# Shaping a minibinder against Sphingobium cellulose synthase

The target is cellulose synthase from Sphingobium, and the sequence used here may represent just one domain of it.

Target sequence: MSEVMRRLMPDQSASGDPKGLALLVAMTAAEIWNTATPAQAHGFFLAVGRKLAAAEPMDDATDLTLLATRANKLWAALDWGHVIFCMEQEGIAIRHQGLPPALDGDVEGLWSEVISAVLEGAYDSWFRALGSGDTLVTRRVDFNGGALDLWHGR

Starting binder, 87 residues: MSEKEKKDEEDEKRVAELTAELKQIVKEAKDLMKSGDKDKKKIKKLAKEIFKISDEILELIKGKKRVSYHILRLRLMNRVEEFEKFL

Structure prediction before any mutation:
């Protein structure tokens, strides 16, 4: 059982109010963006994404179909939509759809920046473990309406 | 084990061997490029070997669907571009 699934397992003694947790995340993001440069704030949430990927390793997924199946099991458990990978000549297009469109209490509208950086960090880490090392890049291509397009490649 | 599976395992082992050899040659070339007295003929020789090994890897992974092989192909393209200027 993966570390993420252990963290998500039901517990009779645990459960925070979803609204209170969302507000805490929104205020945390706002504080980070108010006190750091945009690059530093983005880097913080990239690191959160790397931590998520470390908790759910994908280094034994032998093809993109299997990788998508395993990633989508995780995303479904988080209620973060689903991903499709498209193999292209110079890289892999990453199309992640069905993300929550907003976060309660996020008056600054930072949710899109937070979740896109987290997913960028997670996909970057998974592809690095699958062989990219430090020689290929992961970048955001577009984010619109709960649909995030990323790129991993040259 | 089927004959296809045995061939794929042999190819996988060979790809790993060549990748490790390539890594050493790239390291040697980069170390030489950092030296103050660059030996252009030796760097060119290492670049030719990098291309030869890269071509052999590419032939072994050709047509295979493994995501790690697609990633390896992209990395080899970057490496070939890095060393083309020494030919």
């Amino acid at each position: 059982m993966s570390e993420v699934m252990r963290r998500l397992m039901p517990d009779q003694s645990a459960s925070g109010d979803p609204k209170g947790l969302a507000l805490l995340v929104a205020m945390t993001a706002a504080e980070i963006w108010n006190t750091a440069t945009p690059a530093q704030a983005h880097g913080f949430f990239l690191a959160v994404g790397r931590k998520l990927a470390a908790a759910e390793p994908m280094d034994d997924a032998t093809d993109l179909t299997l990788l998508a199946t395993r990633a989508n099991k995780l995303w479904a458990a988080l209620d973060w939509g689903h991903v499709i990978f498209c193999m292209e000549q110079e890289g892999i297009a990453i199309r992640h759809q069905g993300l929550p469109p907003a976060l309660d209490g996020d008056v600054e509208g930072l949710w899109s920046e937070v979740i896109s950086a987290v997913l960028e960090g997670a996909y970057d880490s998974w592809f690095r473990a699958l062989g990219s090392g430090d020689t290929l890049v992961t970048r955001r291509v577009d984010f619109n309406g709960g649909a995030l397009d990323l790129w991993h490649g040259r | 084990m089927s004959e296809k599976e045995k061939k794929d395992e042999e190819d996988e082992k060979r790809v790993a061997e060549l990748t490790a050899e390539l890594k050493q040659i790239v390291k040697e070339a980069k170390d030489l490029m950092k030296s103050g007295d660059k030996d252009k003929k030796k760097i060119k020789k290492l670049a030719k070997e990098i291309f030869k090994i890269s071509d052999e890897i590419l032939e072994l992974i050709k047509g295979k669907k493994r995501v790690s092989y697609h990633i390896l192909r992209l990395r080899l393209m970057n490496r070939v571009e890095e060393f083309e200027k020494f030919l």

The site runs from the target's T62, D63 and L64, across the strands and turn between M87 and I92, to the stretch from L130 to L136 and the terminal R154. The starting binder lays its helix 3 along this surface, with V67, I71 and L74 supplying hydrophobic contacts among polar neighbours such as H70, R75 and N78.

All structures and outcomes here come from computation, and none was measured experimentally. Each design adds binder mutations to the current lead, the best design up to that point, and is compared with it.

## 1. The loop and helix 3

What happens when the starting binder takes R66Y, S68F, R75T and M77D? It scores far below the start, and no reliable complex is predicted. Binder R66 and S68 only graze the target, whereas R75 hydrogen-bonds to target T135 and the G131 backbone, and M77 rests against target R154. Shortening those two side chains may remove useful contacts, but the mutations cannot be judged separately.

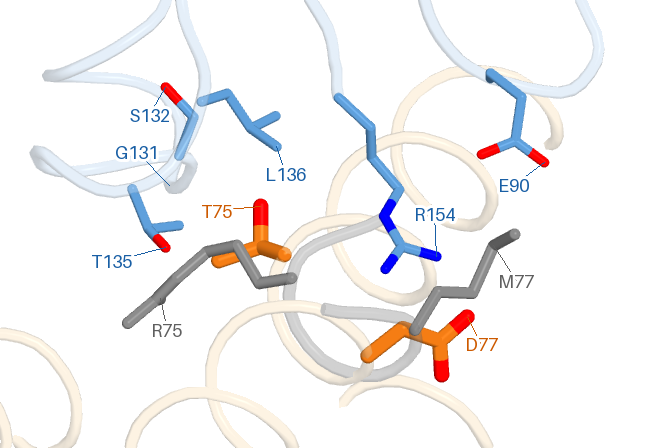
R75T and M77D near target G131, T135, L136 and R154, with old side chains gray, new ones orange and target residues blue. Each close-up shows one of several predicted models, with close polar atoms joined by dashes; the discussion ignores those that don't recur across predictions.

## 2. A position in helix 1

How does V26T fare? It scores above the start and becomes the current lead. Neither valine nor threonine keeps steady contact with the target here. Elsewhere, binder M77 gains a backbone hydrogen bond to target R154, though the contacts do not explain how so distant a mutation would cause that.

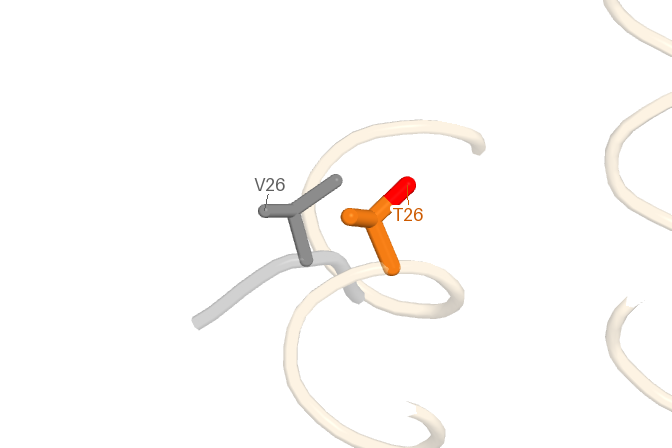
V26T, with no target residue near enough to draw.

## 3. Around the start of helix 3

What do R66I, V67P, H70Q and R75K do together? They are expected to hurt, and the lead stands. Proline has no backbone NH to donate, and binder position 67 loses its backbone hydrogen bond to target T62, keeping only contact with D63. Binder Q70 meets target L64 instead of M87, while K75 lacks the arginine's hydrogen bonds. The binder shifts, making some new contacts but pulling I71 away from target L130, G131 and S132.

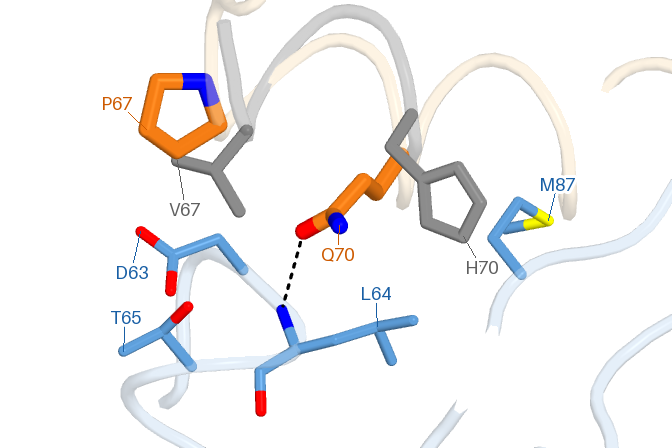
V67P and H70Q near target D63, L64, T65 and M87, with the old binder laid onto the new pose.

## 4. The middle of helix 3

How does the lead respond to R73N, L74Y, R75T and N78E? The design scores far below it, with no dependable placement on the target. In the lead, binder R73 and R75 reach the backbone of target Q89 and G131, L74 nestles among E90, G91, L136 and R154, and N78 hydrogen-bonds to R154. Shorter replacements for the arginines may fall short, and tyrosine may crowd the leucine's space.

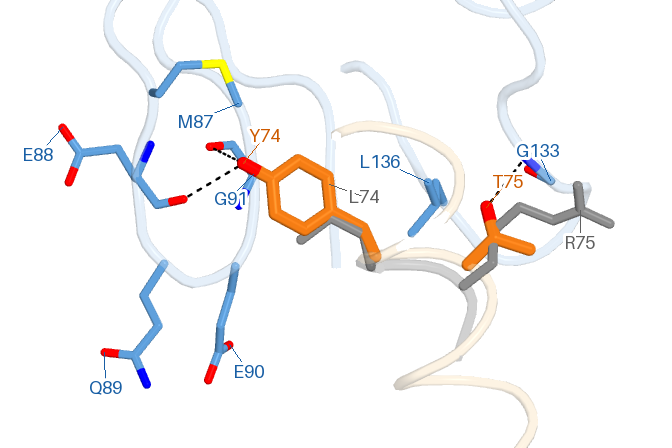
L74Y and R75T near target M87 to G91, G133 and L136.

## 5. Positions 66 and 71

What follows from R66K with I71P? The pair is expected to hurt badly, and the binder finds no convincing pose. Binder R66 merely brushes target T62, but I71 lies against L130, G131 and S132. Proline is the likelier cause, since it both reduces that hydrophobic surface and interrupts the helix's backbone hydrogen bonding.

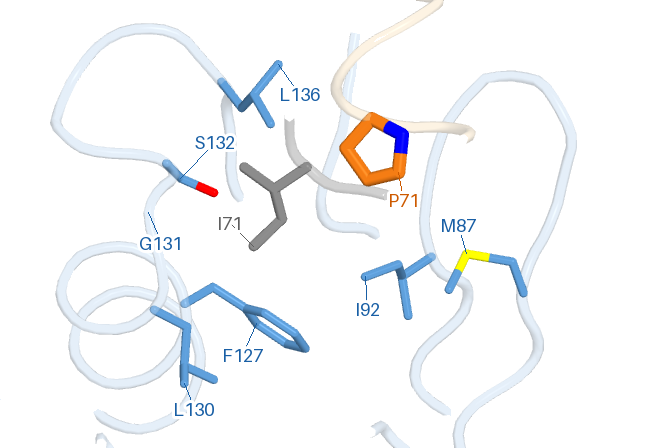
I71P near target F127, L130, G131 and S132, with the variant laid onto the earlier design's pose.

## 6. Arginine at 71

And what of I71R alone? It scores far below the current lead, again without a trustworthy complex. This time one mutation is responsible. Arginine suits helices well, so the probable difficulty is fitting a long, charged side chain where isoleucine packs against target L130 and its neighbours.

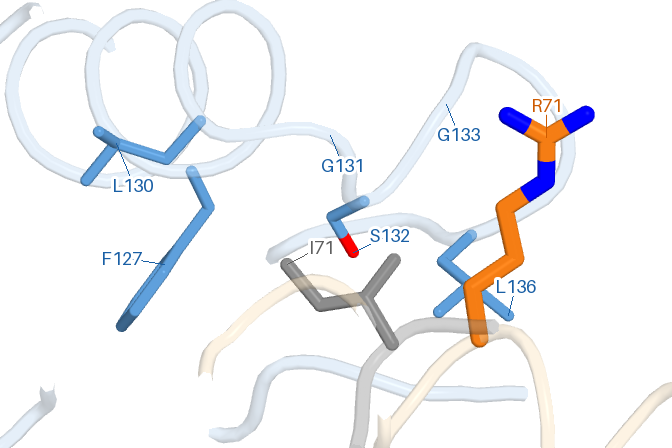
I71R near target F127, L130 to G133 and L136.

## 7. Toward the end of helix 3

Where do L74R, R75L, M77L and E81R leave the binder? They put it far below the lead, with no well-defined pose. Binder L74, M77 and E81 all contact target R154, the last through a salt bridge, so arginines at 74 and 81 plausibly repel it. Leucine at 75 also cannot supply the side-chain hydrogen bonds to target G131 and T135.

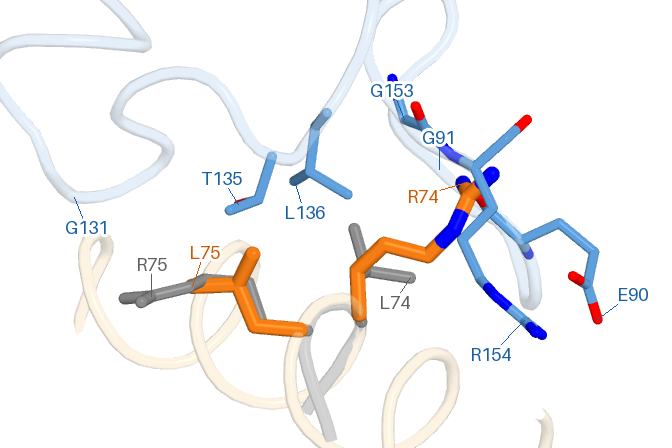
L74R and R75L near target E90, G91, T135, L136 and R154, with the variant laid onto the earlier design's pose.

## 8. Aspartate at 78

What does N78D do opposite target R154? It is expected to hurt greatly. The asparagine's hydrogen bond and packing with R154 give way to a salt bridge, while binder R73 loses its hydrogen bond to the target Q89 backbone. Aspartate has nearly the same shape as asparagine, but its side chain cannot donate hydrogen bonds and is costlier to strip of water. The new ion pair may not repay those costs.

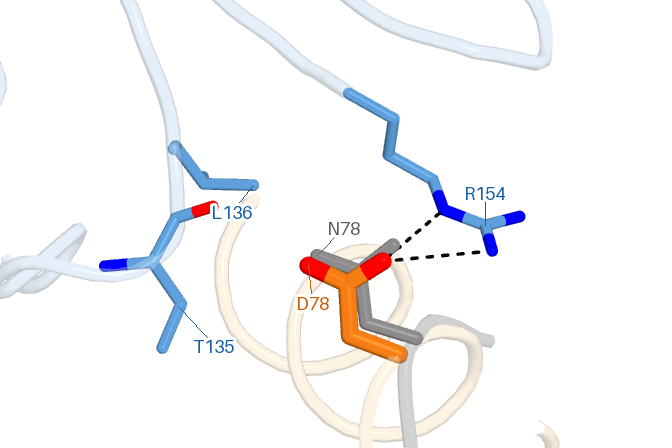
N78D near target T135, L136 and R154.

## 9. Positions 65, 74, 77 and 78

How do K65I, L74Y, M77R and N78D fare as a set? The design scores far below the current lead and has no credible placement. Binder K65 scarcely meets the target, while the other original residues all contact target R154. N78D is already costly alone, and a bulkier ring at 74 or a positive charge at 77 could add to the damage.

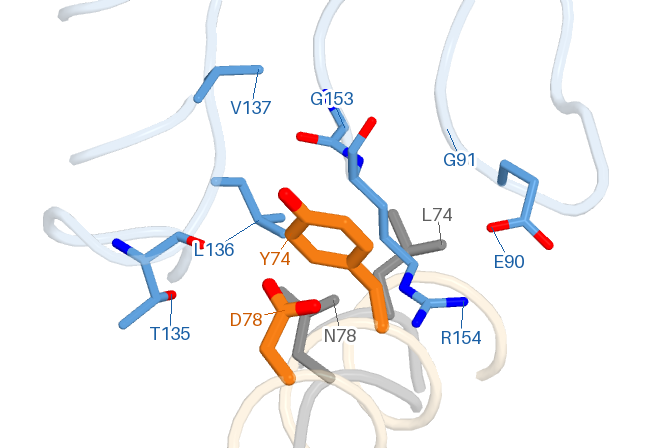
L74Y and N78D near target E90, G91, T135, L136 and R154, with the variant laid onto the earlier design's pose.

## 10. Positions 67 and 71

What comes of V67I with I71L? The design scores far above the current lead and replaces it. Binder I67 keeps the valine's packing and backbone hydrogen bond to target T62, and also reaches the target's own L67. Binder L71 retains target L130, G131 and S132 and adds F127. An extra carbon at one position and a relocated branch at the other seem to fill this hydrophobic patch more completely, though their shares of the gain are unknown.

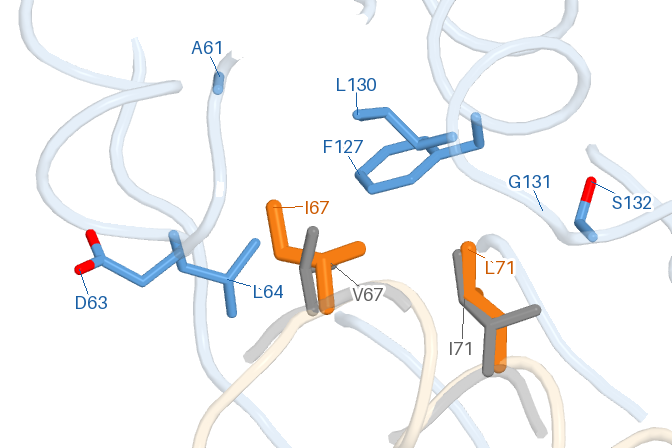
V67I and I71L near target A61, D63, L64, F127 and L130 to S132.

## 11. Glutamine at 65

How does K65Q compare? It scores about level with the lead and is not kept. Both side chains only skim target T62 and D63, so the lysine's charge appears to contribute little in this setting.

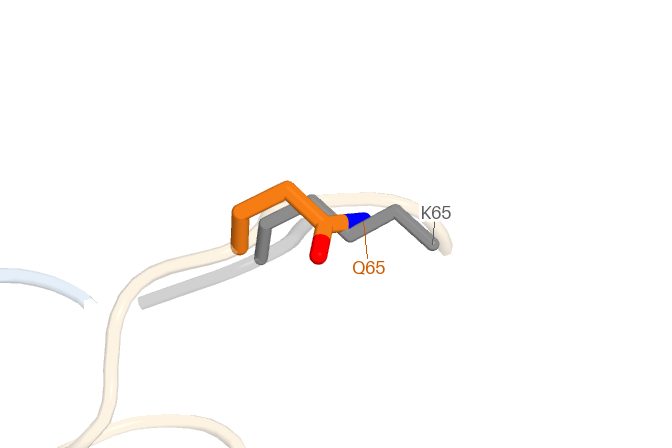
K65Q, with no target residue within drawing range.

## 12. Glutamine at 71

What is the effect of L71Q? It is expected to hurt severely, leaving no reliable pose. Glutamine is close to leucine in size, but brings a polar amide to the spot against target F127 and L130. Together with the arginine result, this suggests that binder position 71 needs a nonpolar side chain.

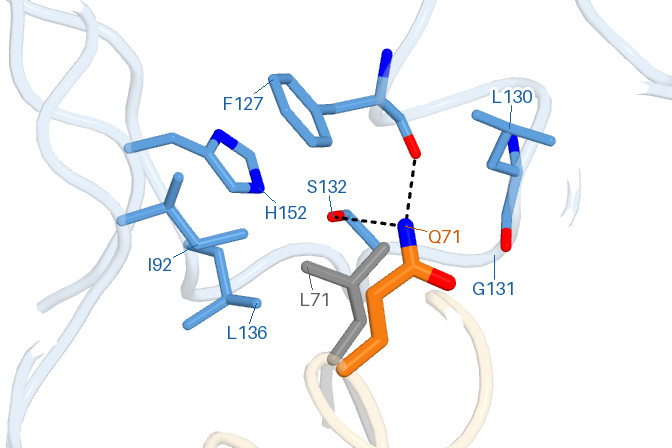
L71Q near target I92, F127, L130 to S132 and L136.

## 13. Glutamate at 78

Where does N78E land? It scores below the current lead. Binder N78 here hydrogen-bonds to target R154 and the T135 backbone. Glutamate packs against R154 and forms a salt bridge with it, but loses T135. As with aspartate, an ion pair seems a poor trade for an amide that can both donate and accept hydrogen bonds.

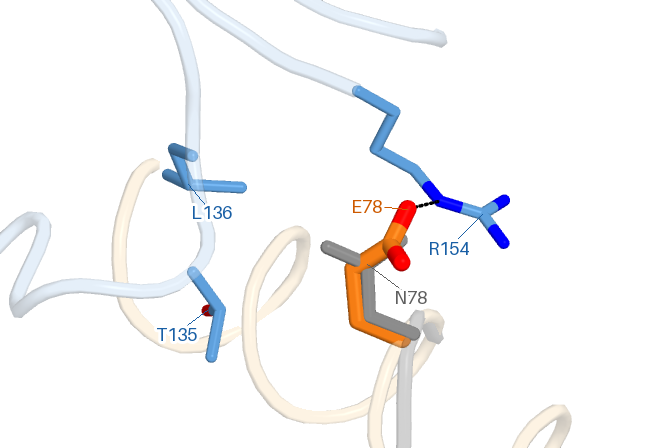
N78E near target T135, L136 and R154.

## 14. Positions 67 and 78

What about I67V with N78Q? The combination is expected to hurt. Valine no longer reaches target L67, and the longer glutamine keeps a hydrogen bond to target R154 but misses the T135 backbone. Binder R73 also lets go of target Q89. Side-chain length may matter at both positions, but this design cannot apportion the loss.

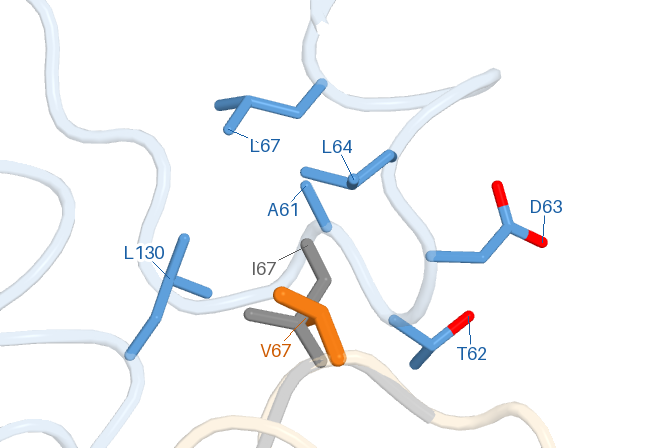
I67V near target A61 to L64, L67 and L130.

## 15. Positions 65, 70, 74 and 77

What results from K65H, H70N, L74Y and M77K? The design falls far below the lead, and its placement is uncertain. Asparagine offers less surface than binder H70 for packing on target M87, and lysine brings positive charge toward target R154. Every design carrying L74Y has scored poorly, but always with other mutations, so the case against tyrosine is circumstantial.

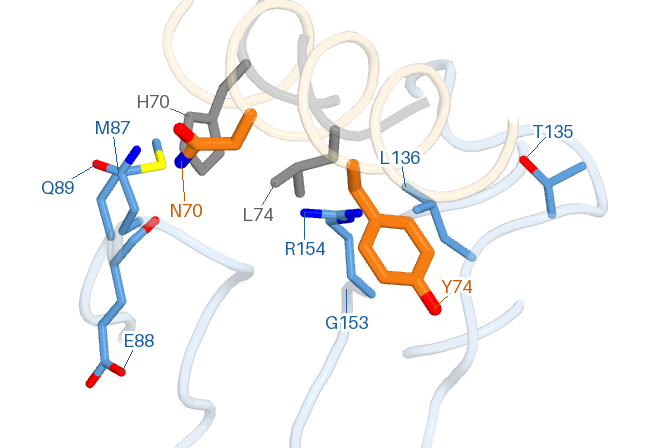
L74Y and H70N near target M87, E88, Q89, L136 and R154, with the variant laid onto the earlier design's pose.

## 16. Positions 67 and 75

How does I67V do when paired with R75V? It scores below the current lead. Binder V67 again misses target L67. Binder V75 packs against target S132, T135 and L136 but gives up the arginine's hydrogen bond to the G131 backbone, and R73 loses its bond to Q89. New packing between binder N78 and target T135 apparently does not compensate.

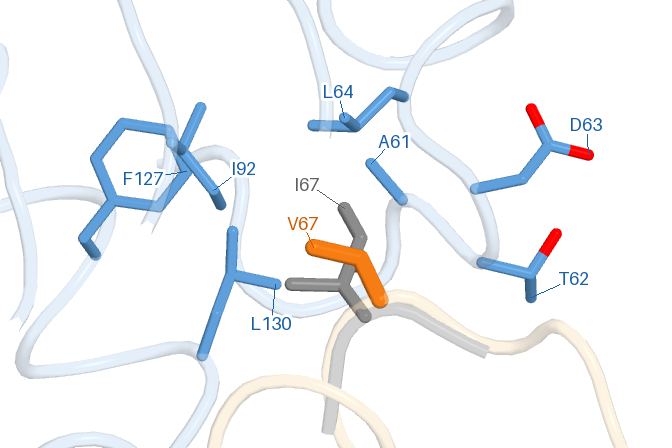
I67V near target A61 to L64, I92, F127 and L130.

## 17. Positions across the binder

What do T26V, L58W, K65Q and R79D do together? They are expected to help, and this design becomes the lead. Where binder L58 had no steady contact, tryptophan spreads its broad ring over target M87, E88 and Q89. Nearby, binder D55 gains a hydrogen bond to target Q89 and I61 meets M87. Binder Q65 now packs on target L64 and pairs with its backbone, while R66 bonds to the T62 backbone.

Positions 26 and 79 stay clear of the target, and binder L74 and E81 lose their contacts with target G91 and R154, respectively. Recruiting helix 2 through W58 is a plausible source of the gain, especially as K65Q alone changed little, but W58 is never tried on its own.

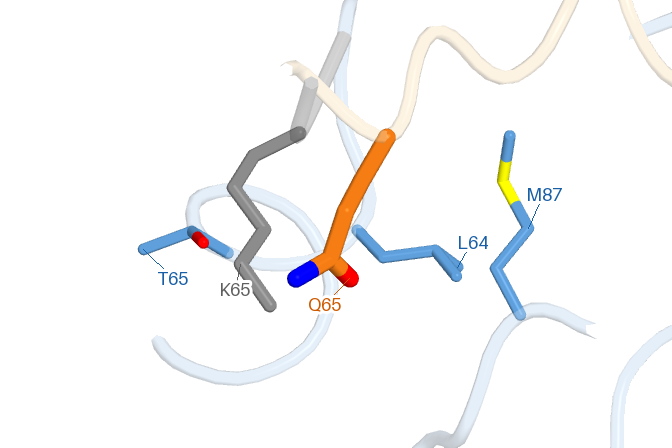
K65Q near target L64, T65 and M87, with the old binder laid onto the new pose.

## The resulting binder

Design 17 is the best overall, scoring far above the start with a confidently predicted interface. It carries L58W, K65Q, V67I, I71L and R79D, with position 26 back to valine.

Final sequence: MSEKEKKDEEDEKRVAELTAELKQIVKEAKDLMKSGDKDKKKIKKLAKEIFKISDEIWELIKGKQRISYHLLRLRLMNDVEEFEKFL

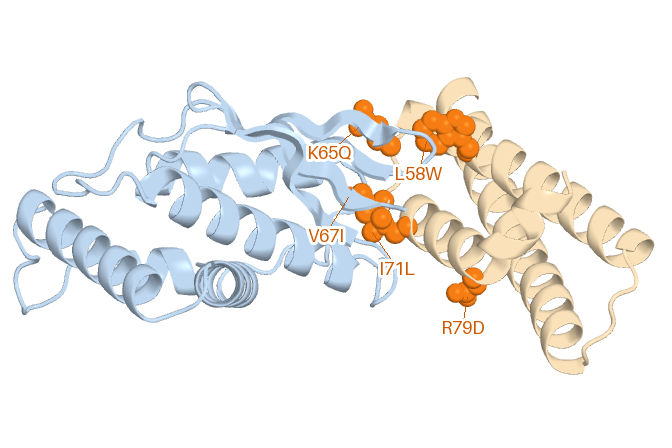
The whole final complex, with the target pale blue, the binder pale orange and side chains that differ from the start as orange spheres.

## What this target wants

The predictions favor an intact helix 3 with well-fitted aliphatic side chains. Binder I67 reaches target L64, L67 and L130 while its backbone bonds to T62, and binder L71 meets target F127 and L130. Leucine at 74, against target E90, L136 and R154, is worth keeping, although its replacements were tried only in combinations.

Around that core, the favored designs hydrogen-bond to the target's backbone: binder H70 to E88 and G91, R73 to Q89, R75 to G131 and N78 to T135. The evidence is most direct for the small, neutral amide at 78. Target R154 is met by binder M77 and, in the final model, a salt bridge from E84. A large aromatic at binder position 58, covering target M87 to Q89, may usefully widen the interface.

The predictions argue against polar or charged residues at binder position 71 and acids at 78, even when they form a salt bridge. More tentatively, they disfavor proline at 67 or 71, shrinking I67, replacing R75, tyrosine at 74 and added positive charge facing target R154.